Design review: a minibinder for the Marinobacter SOS cell division inhibitor

The target is the SOS cell division inhibitor from Marinobacter, and the sequence shown may be a single domain of it.

Target sequence: MANPENLLSDLDQLQDELALALDNQDWERLGQLNARVRPTVEPLMAELEQGRLDATLVRERLEALNRFVAEADAAAVKARDEAKASLKGVSQNRNAAKTYQNVSSNRQR

Starting binder sequence: NKDEEEKELKKYIFILELYYQKKLIKILLHAANKGYPKGWKKLAKKLEEIFKKAVKVLLKKFKRDEDEEEEEEFDKDEDKIIKKIIKFLKKKK

Computed backbone of the complex, before any changes:
Amino acid sequence: MANPENLLSDLDQLQDELALALDNQDWERLGQLNARVRPTVEPLMAELEQGRLDATLVRERLEALNRFVAEADAAAVKARDEAKASLKGVSQNRNAAKTYQNVSSNRQR
Amino acid sequence: NKDEEEKELKKYIFILELYYQKKLIKILLHAANKGYPKGWKKLAKKLEEIFKKAVKVLLKKFKRDEDEEEEEEFDKDEDKIIKKIIKFLKKKK
Repeated sequence: MANPENLLSDLDQLQDELALALDNQDWERLGQLNARVRPTVEPLMAELEQGRLDATLVRERLEALNRFVAEADAAAVKARDEAKASLKGVSQNRNAAKTYQNVSSNRQR
Repeated sequence: NKDEEEKELKKYIFILELYYQKKLIKILLHAANKGYPKGWKKLAKKLEEIFKKAVKVLLKKFKRDEDEEEEEEFDKDEDKIIKKIIKFLKKKK
């Protein structure tokens, strides 16, 4: 039963679950939920293309998603920056082991 | 500690997933605002391919004691790709 109102409700519920997972800093669940965004939105875009759904209703929800993603991005960047010394420490340790630098993974430089 | 490195890797994969979703949402907003140009699905699929490639590079970095991947190269490419997609959708209108 995937009428436009149910599709909008599914997206709203997904956004609520995303917000809760972000609040819990549950990165694995955030990734799982985030993977559902496109499959949830694609039927809405199909209805919009067929003229069966008001573009304003879809745009409002996409704008809410955009705000959530900006908030999640800021939180994820902050967590990355706090672990940046850990990542650089791992890279520095791996660079100190110099012997692996001959591997094809170096070709990007 | 390998467990801590795996948790850190999952965080970076999630950060890449967020960049992917951010760009996808911009494509969808443009489509919804401009009457849904047909090309958005093709561009979204190309973005997904770039994301999957970036995840593979990140996994190699953690699992293989990698490689001097450019730290911010992917962020710049994502932004350029999304801007090109938006520009392409405007051109089709």

All structures and binding effects described here are inferred by computation, and none has been measured.

Trial 1. With Y36N and K61L made together, predicted binding is unchanged. The binder's Tyr36, in the loop after helix 1, rests against the target's Leu48 and Glu49, and the smaller Asn keeps no lasting hold on either. Position 61, in helix 2, makes no stable target contact as Lys or as Leu. The aromatic contact appears dispensable here, unless the second edit masks its loss. The starting design remains the parent sequence.

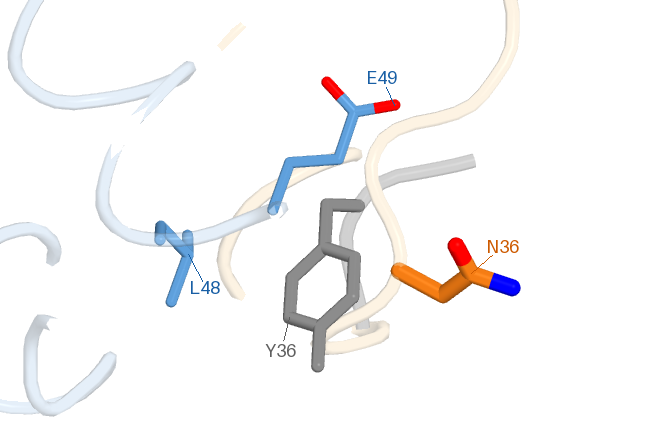
Y36N beside target Leu48 and Glu49, with the old side chain in gray, the new one in orange and the target's residues in blue. These views use one predicted model apiece and draw its polar contacts as dashes; the text counts only contacts that most of the models share.

Trial 2. The pair E17Y and D75N is predicted to be neutral. Glu17, in helix 1, forms a backbone hydrogen bond to the target's Asn34, whereas Tyr only grazes that residue, and the binder shifts its pose. Loop position 75 has no persistent target contact in either form. The added ring seems to find no surface to bury itself against, and neither edit is kept.

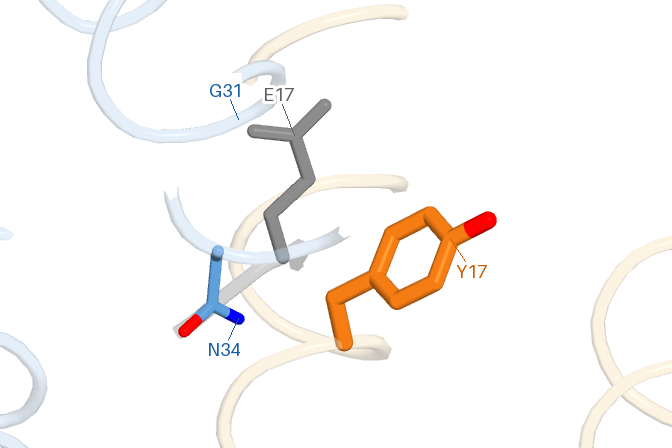
E17Y with target Gly31 and Asn34.

Trial 3. A32I is made alone, and the modelled interface improves. Ala32, near the end of helix 1, only skims a nonpolar patch formed by the target's Met45, Leu48, Ala55 and Leu62. Ile reaches far enough to pack against Met45 and Leu48. The pose also adjusts, adding contacts from binder Leu18 to target Val69, from Ile25 to Leu62 and from Leu29 to Arg59. The likely explanation is that a larger hydrophobic side chain fills space that Ala leaves empty and helps seat the rest of the helix. A32I enters the parent sequence.

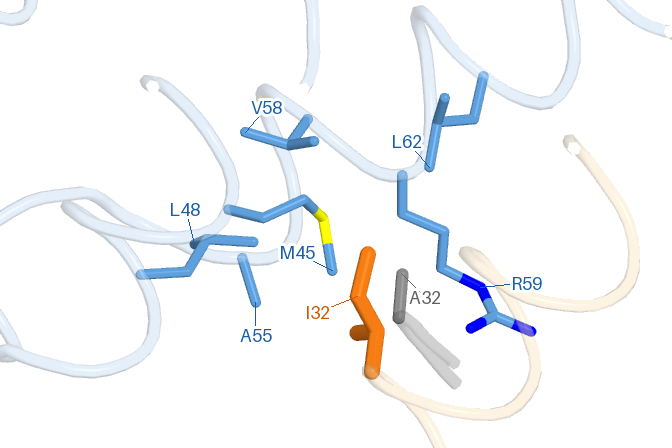
A32I among target Met45, Leu48, Ala55, Val58, Arg59 and Leu62.

Trial 4. K10L leaves predicted affinity about where it was. The binder's Lys10, in helix 1, forms a salt bridge with the target's Glu28, and Leu puts no steady contact in its place. Salt bridges exposed to water often contribute little, since both charges are well solvated when apart, and that may be the case here. Lys10 stays.

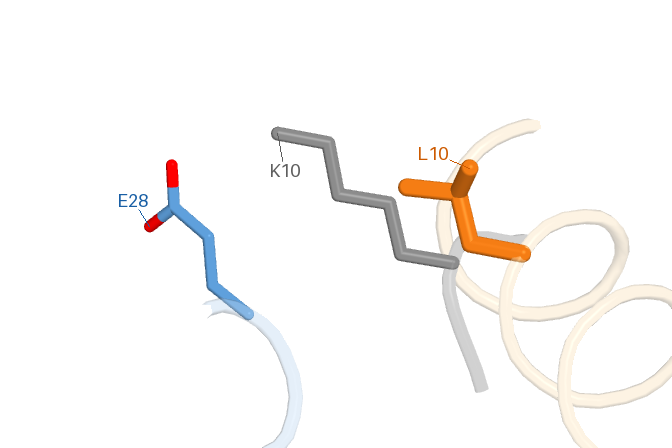
K10L next to target Glu28.

Trial 5. After E4I, the modelled interaction is about as strong as before. Glu4, near the start of helix 1, has no consistent partner on the target at this stage, while Ile lies against the target's Leu87. The pairing is chemically reasonable, but a contact at the fringe of the interface may bury too little surface to matter. The edit is not carried forward.

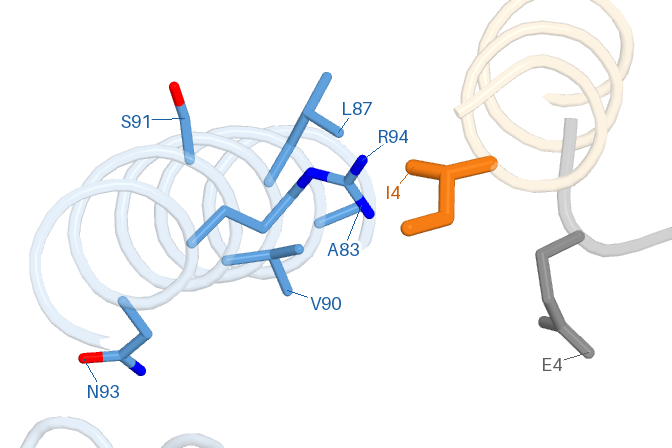
E4I near target Ala83, Leu87 and Val90.

Trial 6. Y12S and K45N go in together, and predicted affinity rises. In helix 1, Tyr12 leans on the target's Arg80, which Ser hardly reaches. In helix 2, Lys45 has no steady target contact, while Asn hydrogen-bonds to the target's Arg38. The first part of helix 1 also engages more fully, with binder Glu4 meeting target Leu87, Glu8 meeting Lys84 and Lys11 meeting Ala79. Meanwhile the target's Glu49 loses its packing with binder Trp40 and its salt bridge with binder Lys41.

Removing the bulky ring may let helix 1 settle closer, and replacing a positive charge near Arg38 with a hydrogen-bond acceptor may also help. Neither edit is tested alone, so the gain belongs to the pair, and both join the parent sequence.

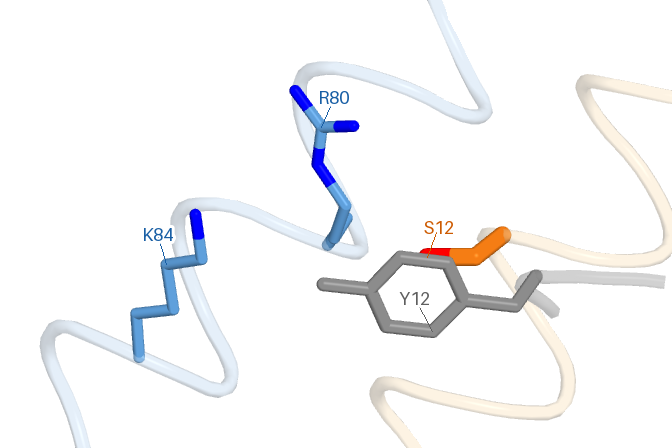
Y12S with target Arg80 and Lys84.

Trial 7. Combining Q21R with L28K makes the modelled interface deteriorate sharply. Both positions lie on the binding face of helix 1. Gln21 hydrogen-bonds to the backbone of the target's Asn34 and lies against Asn34 and Val37, while Leu28 sits among the target's Val41, Met45 and Leu62. The variant cannot be placed on the target with any confidence, so there are no new contacts to interpret. Long, positively charged side chains are plausibly costly to bury on this largely nonpolar surface, though either edit could account for most of the damage. Both are discarded.

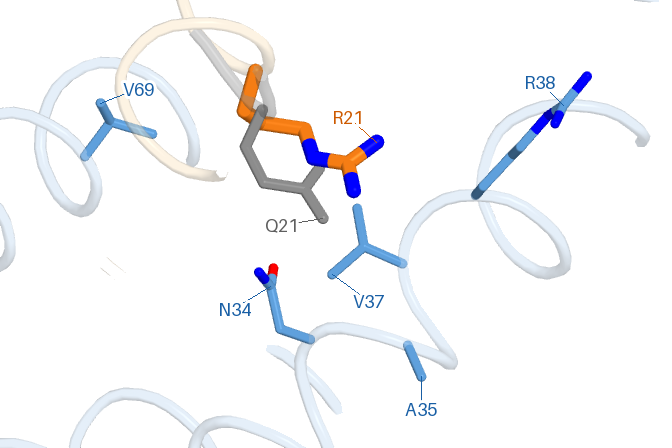
Q21R with target Asn34, Ala35, Val37, Arg38 and Val69.

Trial 8. With I15E and L29G, predicted binding is reduced. The binder's Ile15 covers the target's Ala76, Val77 and Arg80, and Glu exchanges that packing for a salt bridge to Arg80. Further along helix 1, Leu29 contacts the target's Arg59 and Leu62, whereas Gly retains only a faint touch on Leu62. Binder Glu8 also loses target Lys84, and Lys11 loses Trp27 and Ala79. The new charge pair apparently cannot offset the loss of nonpolar packing, and Gly may loosen the helix as well. The blame cannot be divided between the edits, and the parent sequence stands.

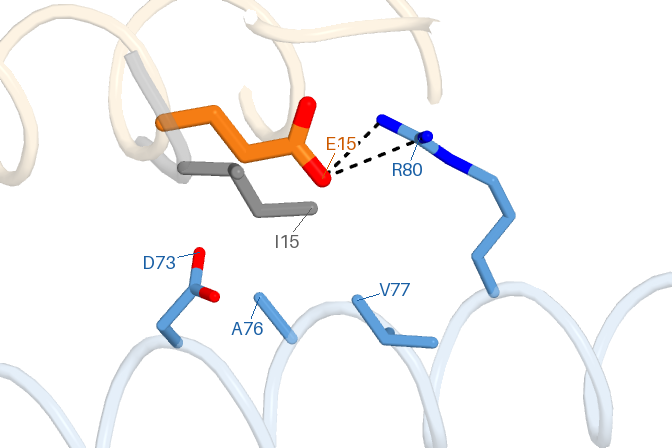
I15E facing target Asp73, Ala76, Val77 and Arg80.

Trial 9. E48Q is predicted to be neutral. The binder's Glu48, in helix 2, forms a salt bridge with the target's Arg38, and Gln converts this to a hydrogen bond with the same residue. An uncharged polar partner therefore seems to serve Arg38 about as well as an acidic one. Glu48 is retained.

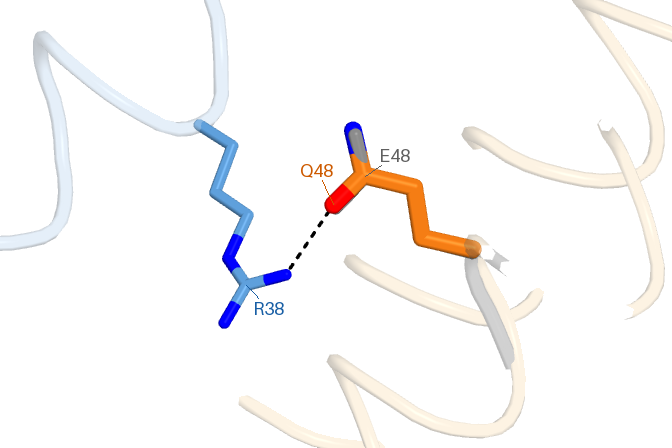
E48Q beside target Arg38.

Trial 10. When L18W is paired with K22I, predicted affinity falls steeply. Leu18, in the middle of helix 1, fits against the target's Val69, Ala72 and Asp73. Trp spreads instead across Leu30, Asn34, Phe68, Ala72 and Ala76. Binder Lys22 only brushes target Asn66 and Val69, while Ile makes firm contact with Val69. Despite these local additions, the pose shifts and the first part of the helix pulls away, with binder Glu4, Glu8 and Lys11 losing target Leu87, Lys84 and Ala79 respectively. One reading is that the large indole ring props the helix out of position, but an effect of K22I cannot be excluded. Neither edit is kept.

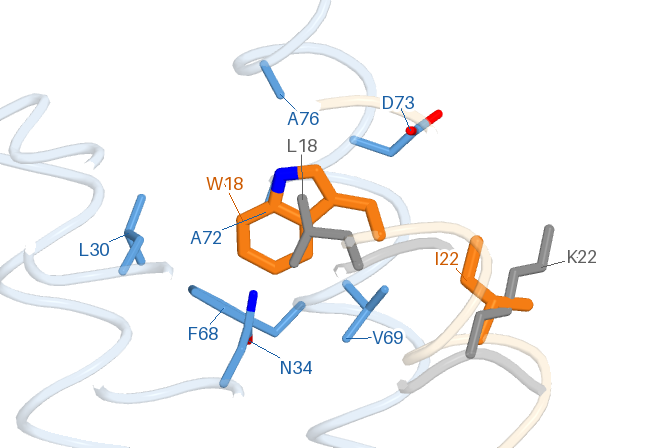
L18W and K22I with target Leu30, Asn34, Phe68, Val69, Ala72, Asp73 and Ala76.

Trial 11. With L18R alone, the modelled interaction gets weaker. Arg stays against the target's Ala72 and Asp73 and adds a salt bridge to Asp73, but it gives up the contact that Leu makes with Val69. Binder Glu8 also loses target Lys84, and Ile15 loses Val77. Taken with the Trp variant, this suggests that the site suits a medium-sized aliphatic side chain, and that a salt bridge does not repay the disturbed fit. Leu18 stays.

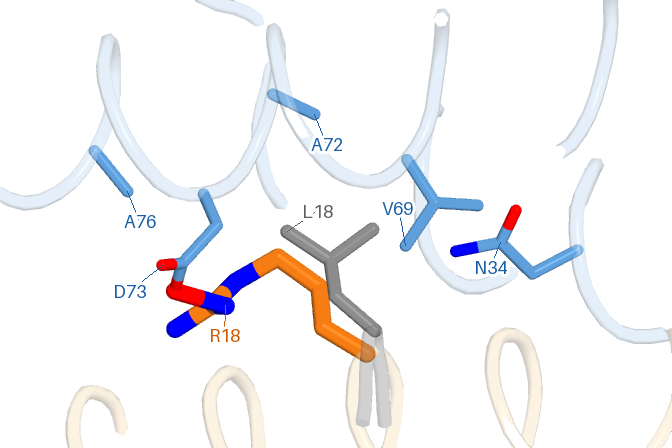
L18R with target Asn34, Val69, Ala72, Asp73 and Ala76.

Trial 12. L24A is predicted to be deleterious. The binder's Leu24, in helix 1, lies along the target's Arg38, and Ala is too short to maintain the contact. Binder Leu28 also loses target Val41, Tyr36 loses Met45 and Lys11 loses Ala79. In exchange, binder Gln21 gains a hydrogen bond to target Asn34, and Trp40 and Lys41 recover their contacts with Glu49, but these evidently fall short. Arginine has a sizeable nonpolar stem, and Leu24 probably helps by covering it and supporting the packing nearby. The edit is dropped.

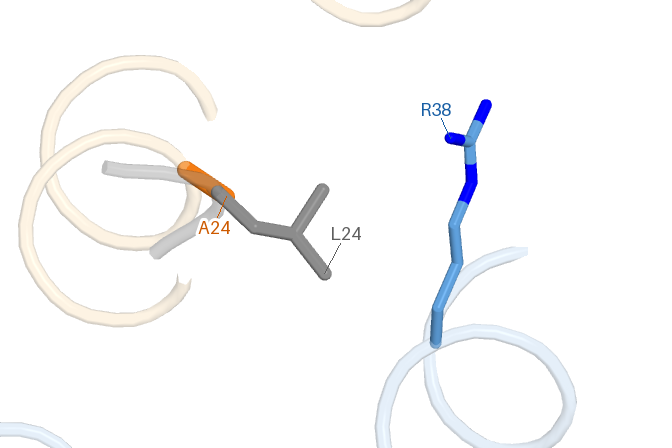
L24A beside target Arg38.

Trial 13. With Q21T, predicted binding is improved. The binder's Gln21 bonds to the backbone of the target's Asn34 and touches Asn34 and Val37. Thr also hydrogen-bonds to Asn34, but its packing moves to Val69. Elsewhere, binder Glu17 regains its backbone hydrogen bond to target Asn34, and Glu5 comes to rest on Leu87. Thr offers both a hydroxyl and a methyl group on a short side chain, which plausibly suits a narrow site with one polar and one nonpolar wall. That reading is also consistent with the poor showing of the variant carrying Arg here. Q21T is added to the parent sequence.

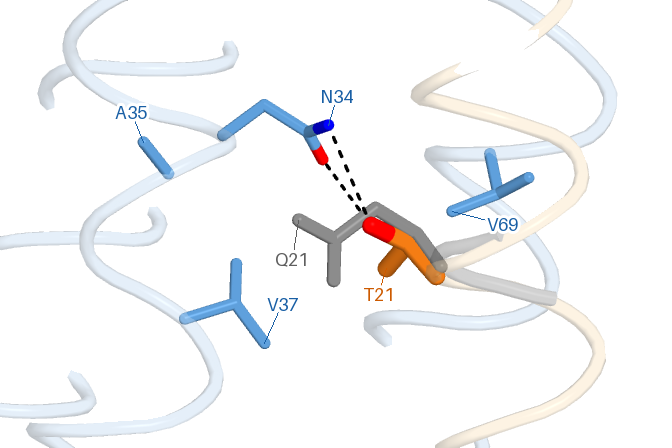
Q21T with target Asn34, Ala35, Val37 and Val69.

Trial 14. F14I together with L28F leaves the modelled interaction essentially unchanged. The binder's Phe14 spans the target's Trp27, Leu30, Gly31 and Ala76, and Ile keeps only Trp27. At position 28, Phe preserves the contacts of Leu with the target's Val41, Met45 and Leu62 and extends to Glu42. Binder Trp40 also resumes packing against target Glu49. A loss at one site may cancel a gain at the other, or both may be tolerated because they remain hydrophobic. Neither edit is adopted.

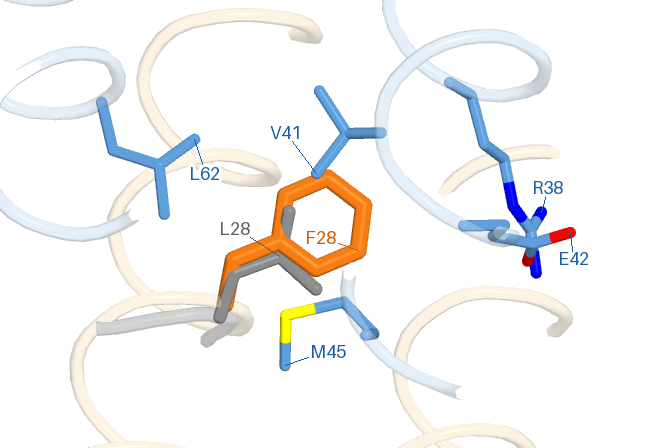
L28F among target Arg38, Val41, Glu42, Met45 and Leu62.

Trial 15. Under I15L and A44F, the modelled interface deteriorates markedly. Binder Ile15 is in close contact with the target's Ala76, Val77 and Arg80, whereas Leu only skirts these and Asp73. In helix 2, Ala44 scarcely reaches the target's Arg38, while Phe presses against Arg38 and Glu42. Helix 2 gains further contacts, from Trp40 and Lys41 to target Glu49 and from Glu48 to Arg38. Helix 1 pays for this, as Glu5 loses target Leu87, Glu8 loses Lys84 and Lys11 loses Trp27. The added ring may tilt the binder toward helix 2, or the branching of Ile may matter at position 15, and the pair cannot distinguish these explanations. The parent sequence is kept.

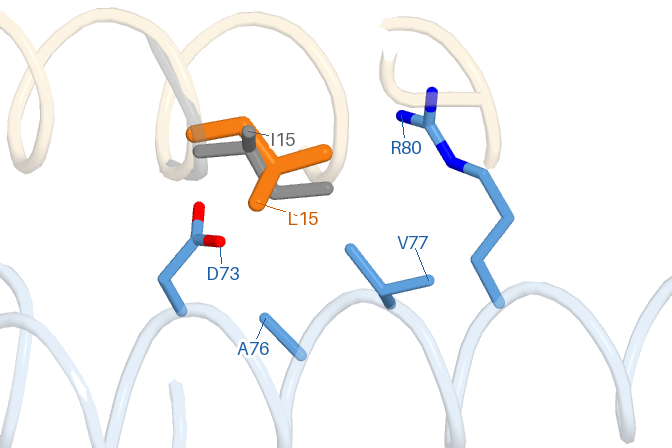
I15L facing target Asp73, Ala76, Val77 and Arg80.

Trial 16. L29N causes predicted affinity to fall. The binder's Leu29 sits against the target's Arg59 and Leu62, and the polar Asn is left with just a marginal contact to Leu62. Binder Ile25 also loses target Leu62, and Glu4 and Glu5 lose Leu87. New contacts from binder Phe14 to target Ala72 and from Ile32 to Arg59 do not compensate. Both Asn and the earlier Gly leave Leu62 less well covered, which points to a need for hydrophobic bulk here. Leu29 remains.

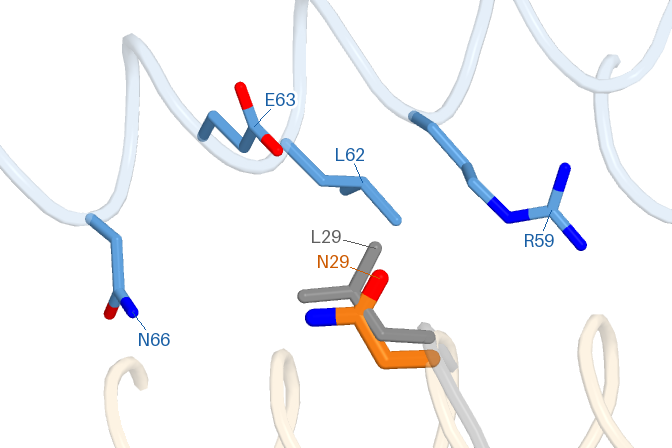
L29N with target Arg59, Leu62, Glu63 and Asn66.

Trial 17. With E4L, predicted binding is unchanged. The binder's Glu4 by now rests against the target's Ser86 and Leu87, and Leu touches the same residues. As with Ile earlier, making this outlying position hydrophobic brings no apparent benefit, so Glu4 is left in place.

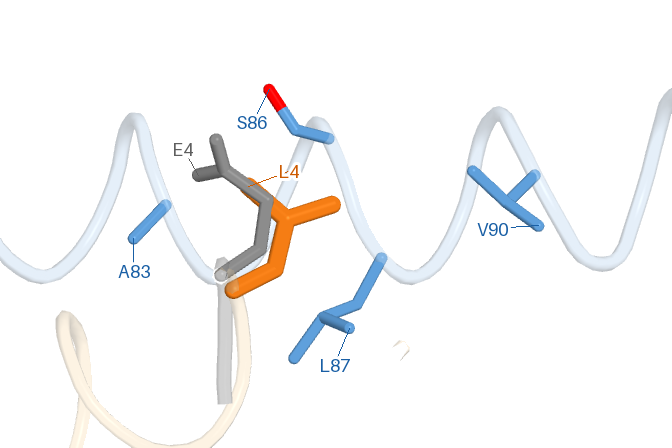
E4L near target Ala83, Ser86, Leu87 and Val90.

Trial 18. E71D has no appreciable effect on the modelled interface. Position 71 lies in a binder loop and makes no lasting target contact as Glu or Asp. Shortening a side chain away from the interface while keeping its charge would be expected to matter little. The edit is not carried forward.

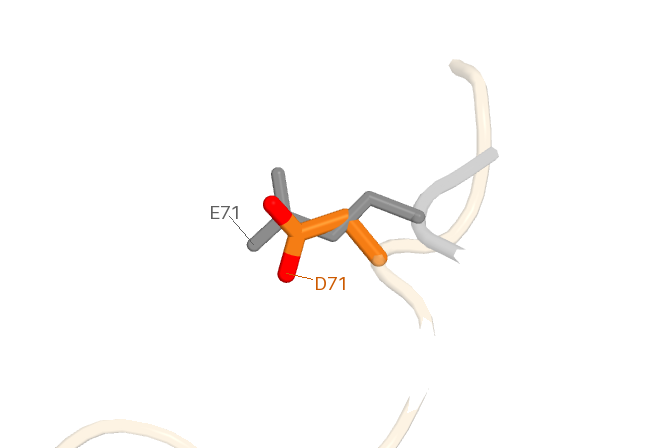
E71D, with no target residue close enough to be drawn.

The best design overall is the parent sequence established in trial 13, carrying Y12S, Q21T, A32I and K45N. Its predicted binding is greatly improved over the start, and its interface is modelled with confidence.

Final binder sequence: NKDEEEKELKKSIFILELYYTKKLIKILLHAINKGYPKGWKKLANKLEEIFKKAVKVLLKKFKRDEDEEEEEEFDKDEDKIIKKIIKFLKKKK

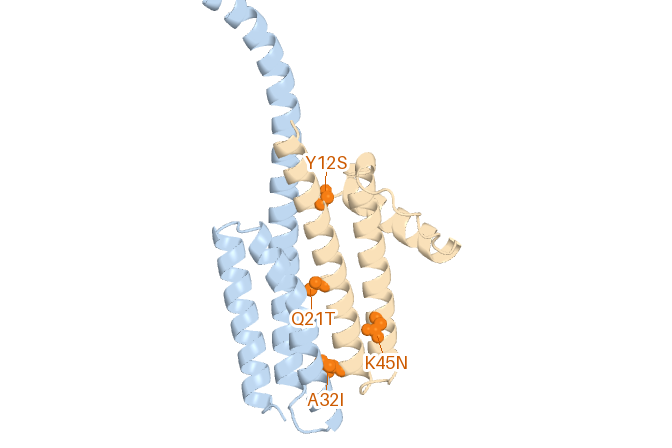
The whole final complex, with the target in pale blue, the binder in pale orange and the side chains that differ from the start as orange spheres.

The predictions favor a binder whose first helix lays a continuous, mostly aliphatic stripe along the target's helices. At one end, binder Phe14 covers target Trp27 and Leu30, and Ile15 covers Ala76, Val77 and Arg80. In the middle, Leu18 fits against target Val69 and Ala72, the small polar Thr21 sits between Asn34 and Val69, and Leu24 covers Arg38. At the far end, binder Ile25, Leu28, Leu29 and Ile32 surround the target patch of Val41, Met45, Leu48 and Leu62. Single edits give the clearest support for Leu at 18, 24 and 29, Thr over Gln at 21, and Ile over Ala at 32.

Around this stripe, the models favor polar partners for the target's Arg38, supplied by Asn at binder position 45 and either Glu or Gln at 48. The support for Asn45 is shared with the small Ser at 12. In the final model, binder Asn33 also hydrogen-bonds to target Arg59, Trp40 bonds to Glu49, and Leu89 and Lys92 reach the region of Asp73 and Arg80, though no trial tests these positions. Binder positions 4, 10 and 71 appear indifferent to the changes tried.

The predictions argue against placing charges in the stripe, even where a salt bridge forms, and against replacing its leucines with small or polar residues. Large aromatics at 18 or 44 also call for caution, although each appears only alongside another edit. Added local contacts are a poor guide to predicted affinity when they come with the loosening of helix 1 elsewhere.